Engineer: The target is a PD(D/E)XK endonuclease domain-containing protein from Chloroflexota: MGNTPNTDILCSNIEGTRFVHVQVKTFVPGGRTCSVGMKSEKNFGENFFWVLGGIPEPESKSDFVYYVIPSSVMAKEISKAHQAWLESPGKKGQEHNDSMIRIVTLPPHTSFTGWDVSEYQNRWDLIEQKLKE

The starting nanobody, numbered sequentially along its chain, is: QVQLVESGGGSVQAGGSLRLSCAASGYTFSDYDYAWFRQAPGKGDERVAVIYTGSGKTNYADSVKGRFTISQDNAKNTVYLQMNSLKPEDTALYYCASTHKDDPSGVVDNWGQGTQVTVSS

In silico complex, binder last:
């Protein structure tokens, strides 16, 4: 049979009748990218979310930063970005290798291939909606 | 590191043409890919055109396809944007960007300061 879903957190409503799966990835606030891995290209359905968590250094004055991204959005945008990378030529005109690396560009940084995740900042409401009705 | 300086902006009537230049200095020109971005009043940044140095492969936003051409002159370490059939909606601050070829993220390493293009109807 297929693999078990790659879920870090399983959330449910009080009644145990609704569930949301959450995959967590972390980054340092102010960094350029967050690595999300090859599984990010797969759409795991309406009840699966990626949470990209920016964890400040213990002595930093920075706030925690969170992006809540539906699996369908992640899968679409990561696949587009990886395809653009594969189609771009390398230093000697060669095709790039199909690597296992998948990356989200973090605001305020801009990329030639990625998308802007700013609209997903603190979108916990997306998860709450799925747990309610 | 790489420094990017734009020039060639200005005012032009609709239907006119301009050529923008982006002079790159510092590192090895061929180690980087280049793009033109623009920011129109009240809008976010738009990726207008990309050139992949070495092969010369290009990519364009749908809004400019067929009207704009990105090109390079390796001897002058310069990237160009030829803009034809200009429309008032092309009015924007145009700026050059670079990213290292081996960076799969494609995150911009260097930005120019920009050159203003104004298209009057």

Analyst: All structures and binding effects here are model predictions, so experiments might show something different.

Engineer: The first step is S55N in CDR2, where serine touches target P89. Does the binder attach better afterward?

Analyst: Yes, it is predicted to attach better, so N55 enters the working design. Asparagine also touches P89, while binder D102 leaves target K91. These contacts don't explain the gain.

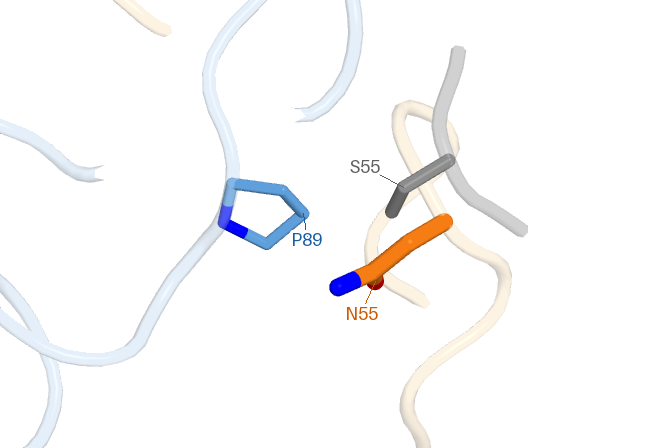
S55N beside target P89, with the old side chain gray, the new one orange and target residues blue. Each close-up shows one of several predicted models, with close polar atoms joined by dashes; the text follows the consensus of the predictions, so the two can differ.

Engineer: CDR3's K101 touches target G90 and K91, hydrogen-bonds to P89's backbone, and bonds to H96 through its own backbone. Does K101T gain or lose affinity?

Analyst: It gains predicted affinity and stays. Threonine keeps the K91 and H96 contacts, and binder D109 gains a salt bridge to target R32. Removing a positive charge beside K91 probably helps.

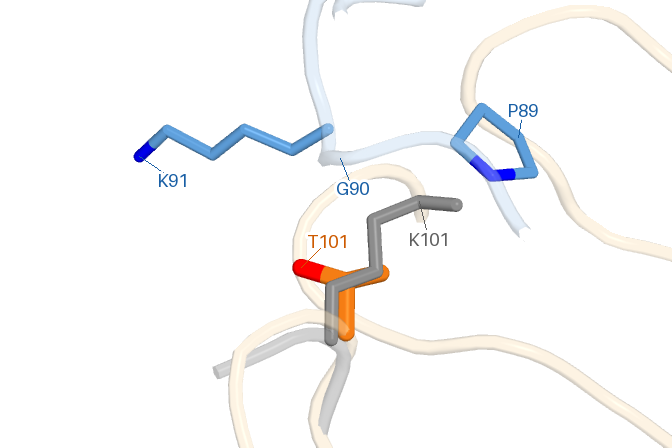
K101T with target P89, G90 and K91.

Engineer: Y52 in CDR2 rests against target S88 and P89. Does Y52F strengthen binding?

Analyst: No, predicted binding weakens, so tyrosine stays. Phenylalanine touches the same residues, leaving the loss unexplained, though the hydroxyl may suit this partly polar spot.

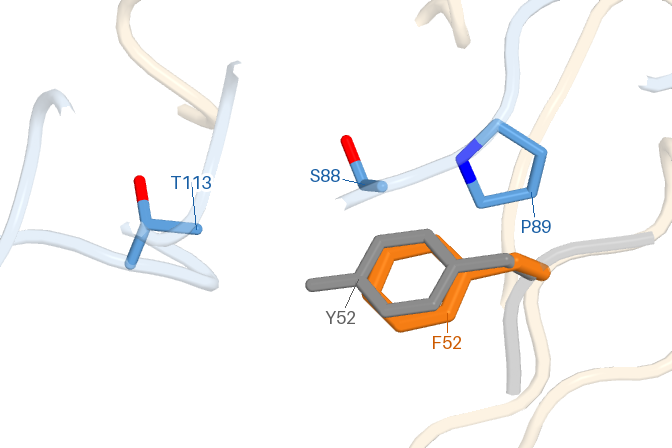
Y52F with target S88, P89 and T113.

Engineer: CDR2's K57 hydrogen-bonds to the backbone of target E87. Could K57F cost some grip?

Analyst: Yes, the modelled grip loosens sharply, and we keep lysine. Phenylalanine finds no lasting contact and cannot donate that hydrogen bond, which likely explains the drop.

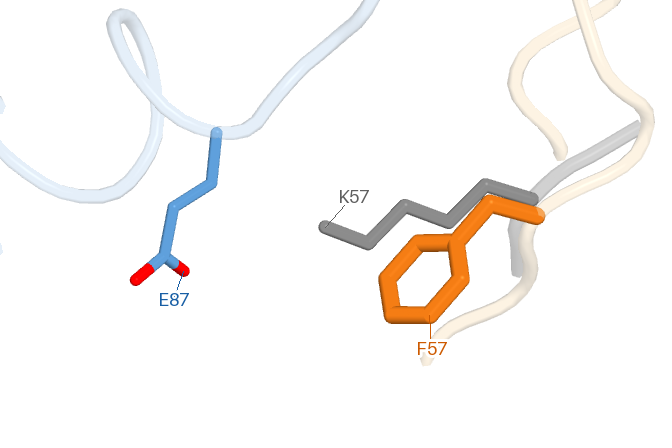
K57F with target E87.

Engineer: G106 in CDR3 shares a backbone hydrogen bond with target F112. Is attachment better after G106R?

Analyst: Yes, predicted attachment improves, and R106 joins the working design. Arginine keeps that bond and reaches target W85, whose ring suits a long, positive side chain. That apparently outweighs binder R47 and S105 losing bonds to target S111, and R47 no longer resting against F112.

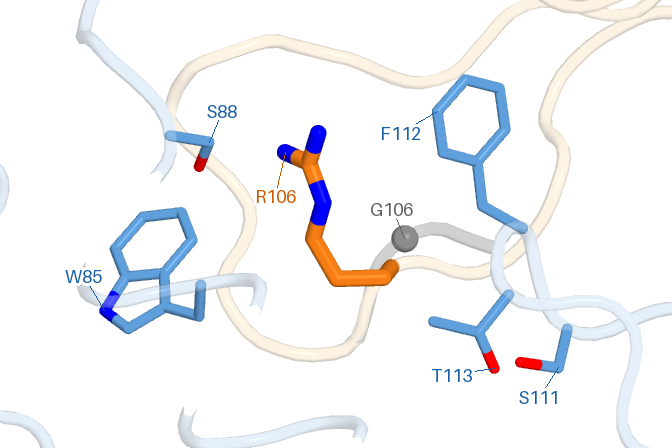
G106R with target W85, S88, S111, F112 and T113.

Engineer: CDR1's D33 lies against target F112. Does affinity rise or fall with D33N?

Analyst: Predicted affinity falls steeply, so aspartate remains. Asparagine still touches F112, so the contacts offer no explanation. With the shape nearly unchanged, the negative charge may be what matters.

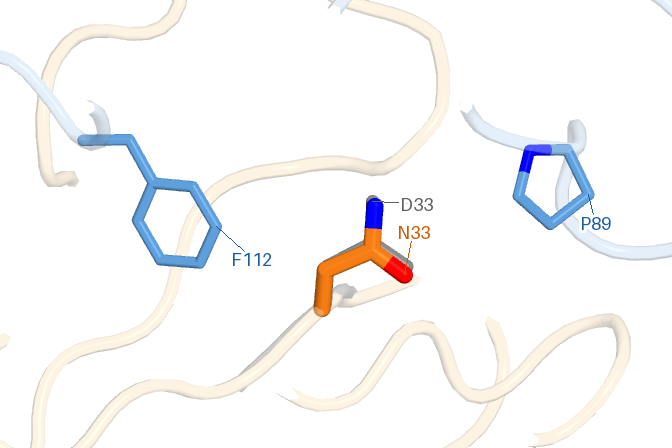
D33N with target P89 and F112.

Engineer: D109 in CDR3 forms the salt bridge with target R32. Does D109S make binding stronger?

Analyst: No, computed binding stays about the same, and the swap is not adopted. Serine has no stable target contact, so the bridge seems to add little, perhaps because water competes for both charges.

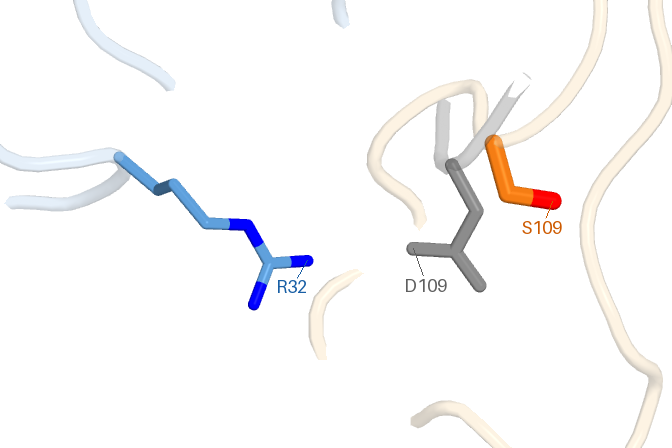
D109S with target R32.

Engineer: Back at Y52, against target S88 and P89, could Y52R cost some grip?

Analyst: Yes, the predicted grip is much looser, so Y52 stays. Arginine touches only S88. Binder D102 gains a hydrogen bond to target H96, but binder D31 loses its salt bridge to target K91. A flexible, charged chain probably covers proline less well than a ring does.

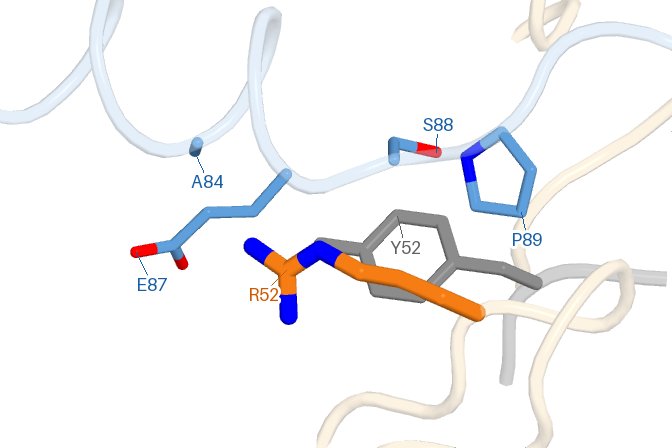
Y52R with target A84, E87, S88 and P89.

Engineer: CDR3's S105 touches target I103. Does the binder attach better with S105M?

Analyst: Yes, it attaches better in the model, and M105 is carried forward. Methionine also meets I103, and binder P104 now reaches target S99. A longer, nonpolar side chain likely suits the isoleucine better.

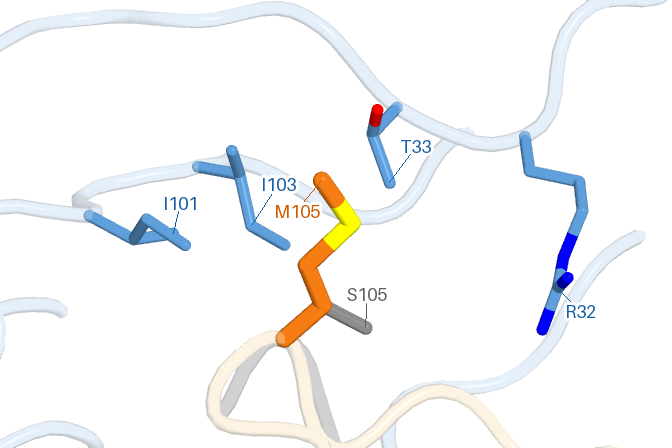
S105M with target R32, T33, I101 and I103.

Engineer: T99 in CDR3 sits against target F112. Tell me whether T99A gains or loses affinity.

Analyst: It loses a great deal of predicted affinity, so threonine stays. Alanine still touches F112, but the binder shifts. Its R47 gains contacts with target S111, F112 and G114, while its D31, G54 and T101 lose bonds to target K91, G93 and H96, respectively. Threonine's bulk may keep the binder seated.

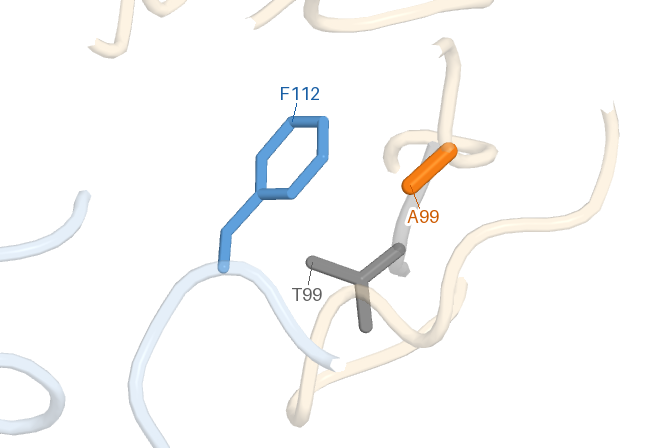
T99A with target F112.

Engineer: N55S restores the original serine where asparagine touches target P89. Does it strengthen binding?

Analyst: No, binding is expected to weaken, and N55 remains. Serine keeps P89 and binder T101 reaches target G90, but the backbone bond between binder G54 and target G93 disappears. Asparagine may support that pairing.

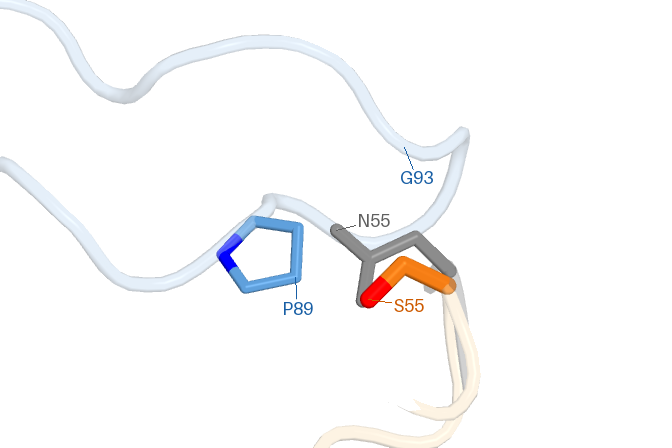
N55S with target P89 and G93.

Engineer: CDR3's H100 has no lasting contact with the target. Could H100D loosen the grip?

Analyst: Yes, the computed grip loosens, so we keep histidine. Aspartate forms a salt bridge with target K91, which binder D31 and D102 now touch, but D31 loses its own bridge there. Binder F37 also leaves target F112, and Y52 leaves target P89. The new bridge seems merely to displace an existing one.

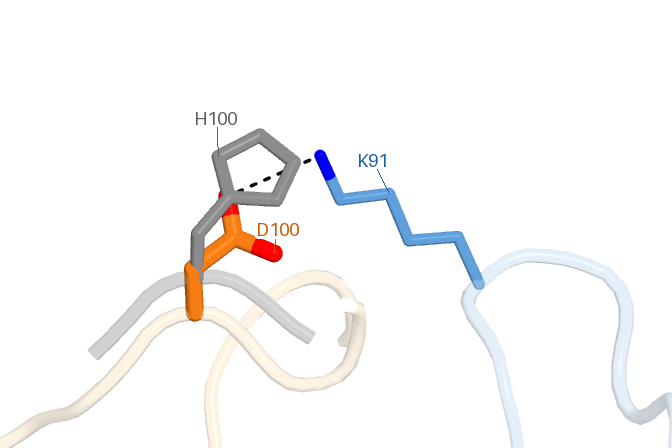
H100D with target K91.

Engineer: V108 in CDR3 touches target T110 and F112 and shares a backbone bond with T110. Does V108L improve attachment?

Analyst: No, predicted attachment is poorer, and valine stays. Leucine keeps those contacts and adds target S111. Binder Y52 and R106 now press against F112, but binder F37 loses it. The larger side chain may disturb the fit around that ring.

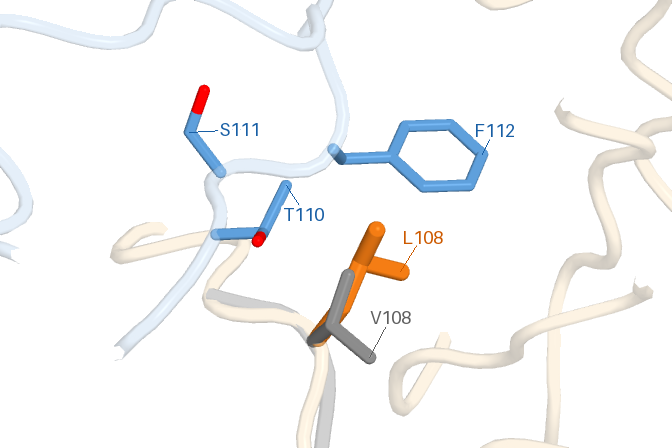
V108L with target T110, S111 and F112.

Engineer: Binder R106 lies against target W85 and keeps the backbone bond with F112. Does R106G gain or lose affinity?

Analyst: It loses predicted affinity heavily, so arginine remains. Glycine retains the backbone bond but gives up W85, and binder G54's bond to target G93 goes too. Arginine's side chain probably helps anchor the loop.

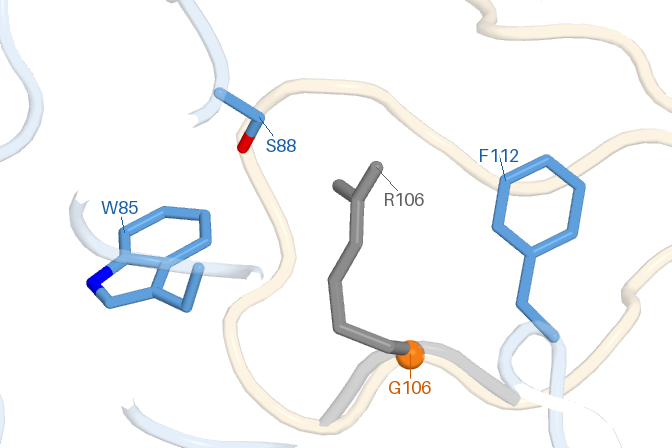
R106G with target W85, S88 and F112.

Engineer: Now Y52R is tried with M105 present, again replacing the ring against target S88 and P89. Does it strengthen binding?

Analyst: No, modelled binding is far weaker, and Y52 stays. Arginine again misses P89, and binder D31 touches target K91 without its salt bridge. Binder F37 and G54 also lose target F112 and G93, respectively. The ring appears to matter in both backgrounds.

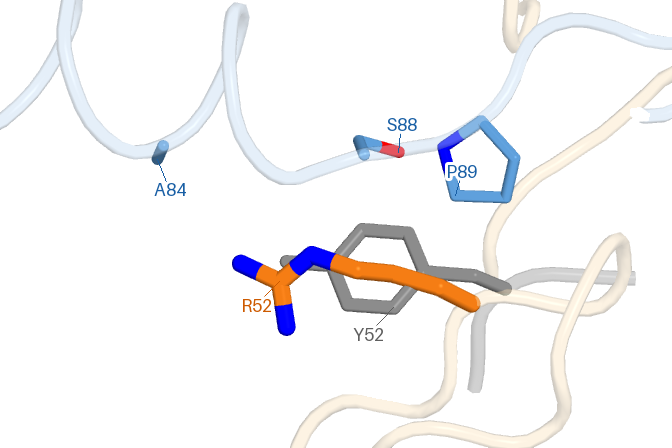
Y52R with target A84, S88 and P89.

Engineer: Could N55M, replacing the asparagine against target P89, cost some grip?

Analyst: Yes, the predicted grip slackens, so N55 stays. Methionine touches P89 and G93, binder M105 reaches target T33 and I101, and binder R106 rests against target F112. Yet binder G54's bond to G93 is lost, as with serine, suggesting that asparagine best supports this turn.

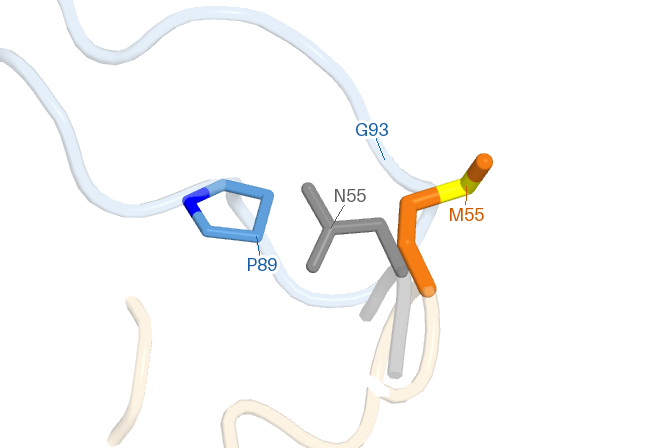
N55M with target P89 and G93.

Engineer: Which design comes out best overall?

Analyst: The working design with S55N, K101T, S105M and G106R. It is predicted to bind far better than the start, with a confidently modelled interface: QVQLVESGGGSVQAGGSLRLSCAASGYTFSDYDYAWFRQAPGKGDERVAVIYTGNGKTNYADSVKGRFTISQDNAKNTVYLQMNSLKPEDTALYYCASTHTDDPMRVVDNWGQGTQVTVSS

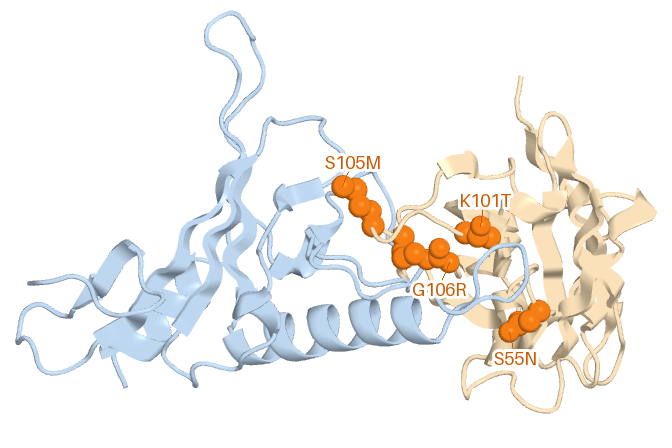
The final complex, with the target pale blue, the binder pale orange and side chains that differ from the start as orange spheres.

Engineer: What does this target want from a binder?

Analyst: The predictions favor a snug pocket for target F112, lined by binder D33, A35, F37, V50, T99 and V108, with backbone bonds from binder positions 106 and 108 to target F112 and T110. They prefer aspartate at 33, threonine at 99 and valine at 108 over even similar replacements. Nearby, they favor arginine at 106 against target W85 and methionine at 105 against target I103.

Along the target loop from E87 to H96, they favor binder Y52's hydroxyl-bearing ring, N55's amide, K57's hydrogen-bond donor and an uncharged threonine at 101, with D31 paired to target K91. Binder D109's salt bridge looks dispensable. They disfavor arginine at 52, a competing acid at 100, and shrinking 99 or 106. Extra contacts alone are no guide, since several swaps add them and still weaken predicted binding.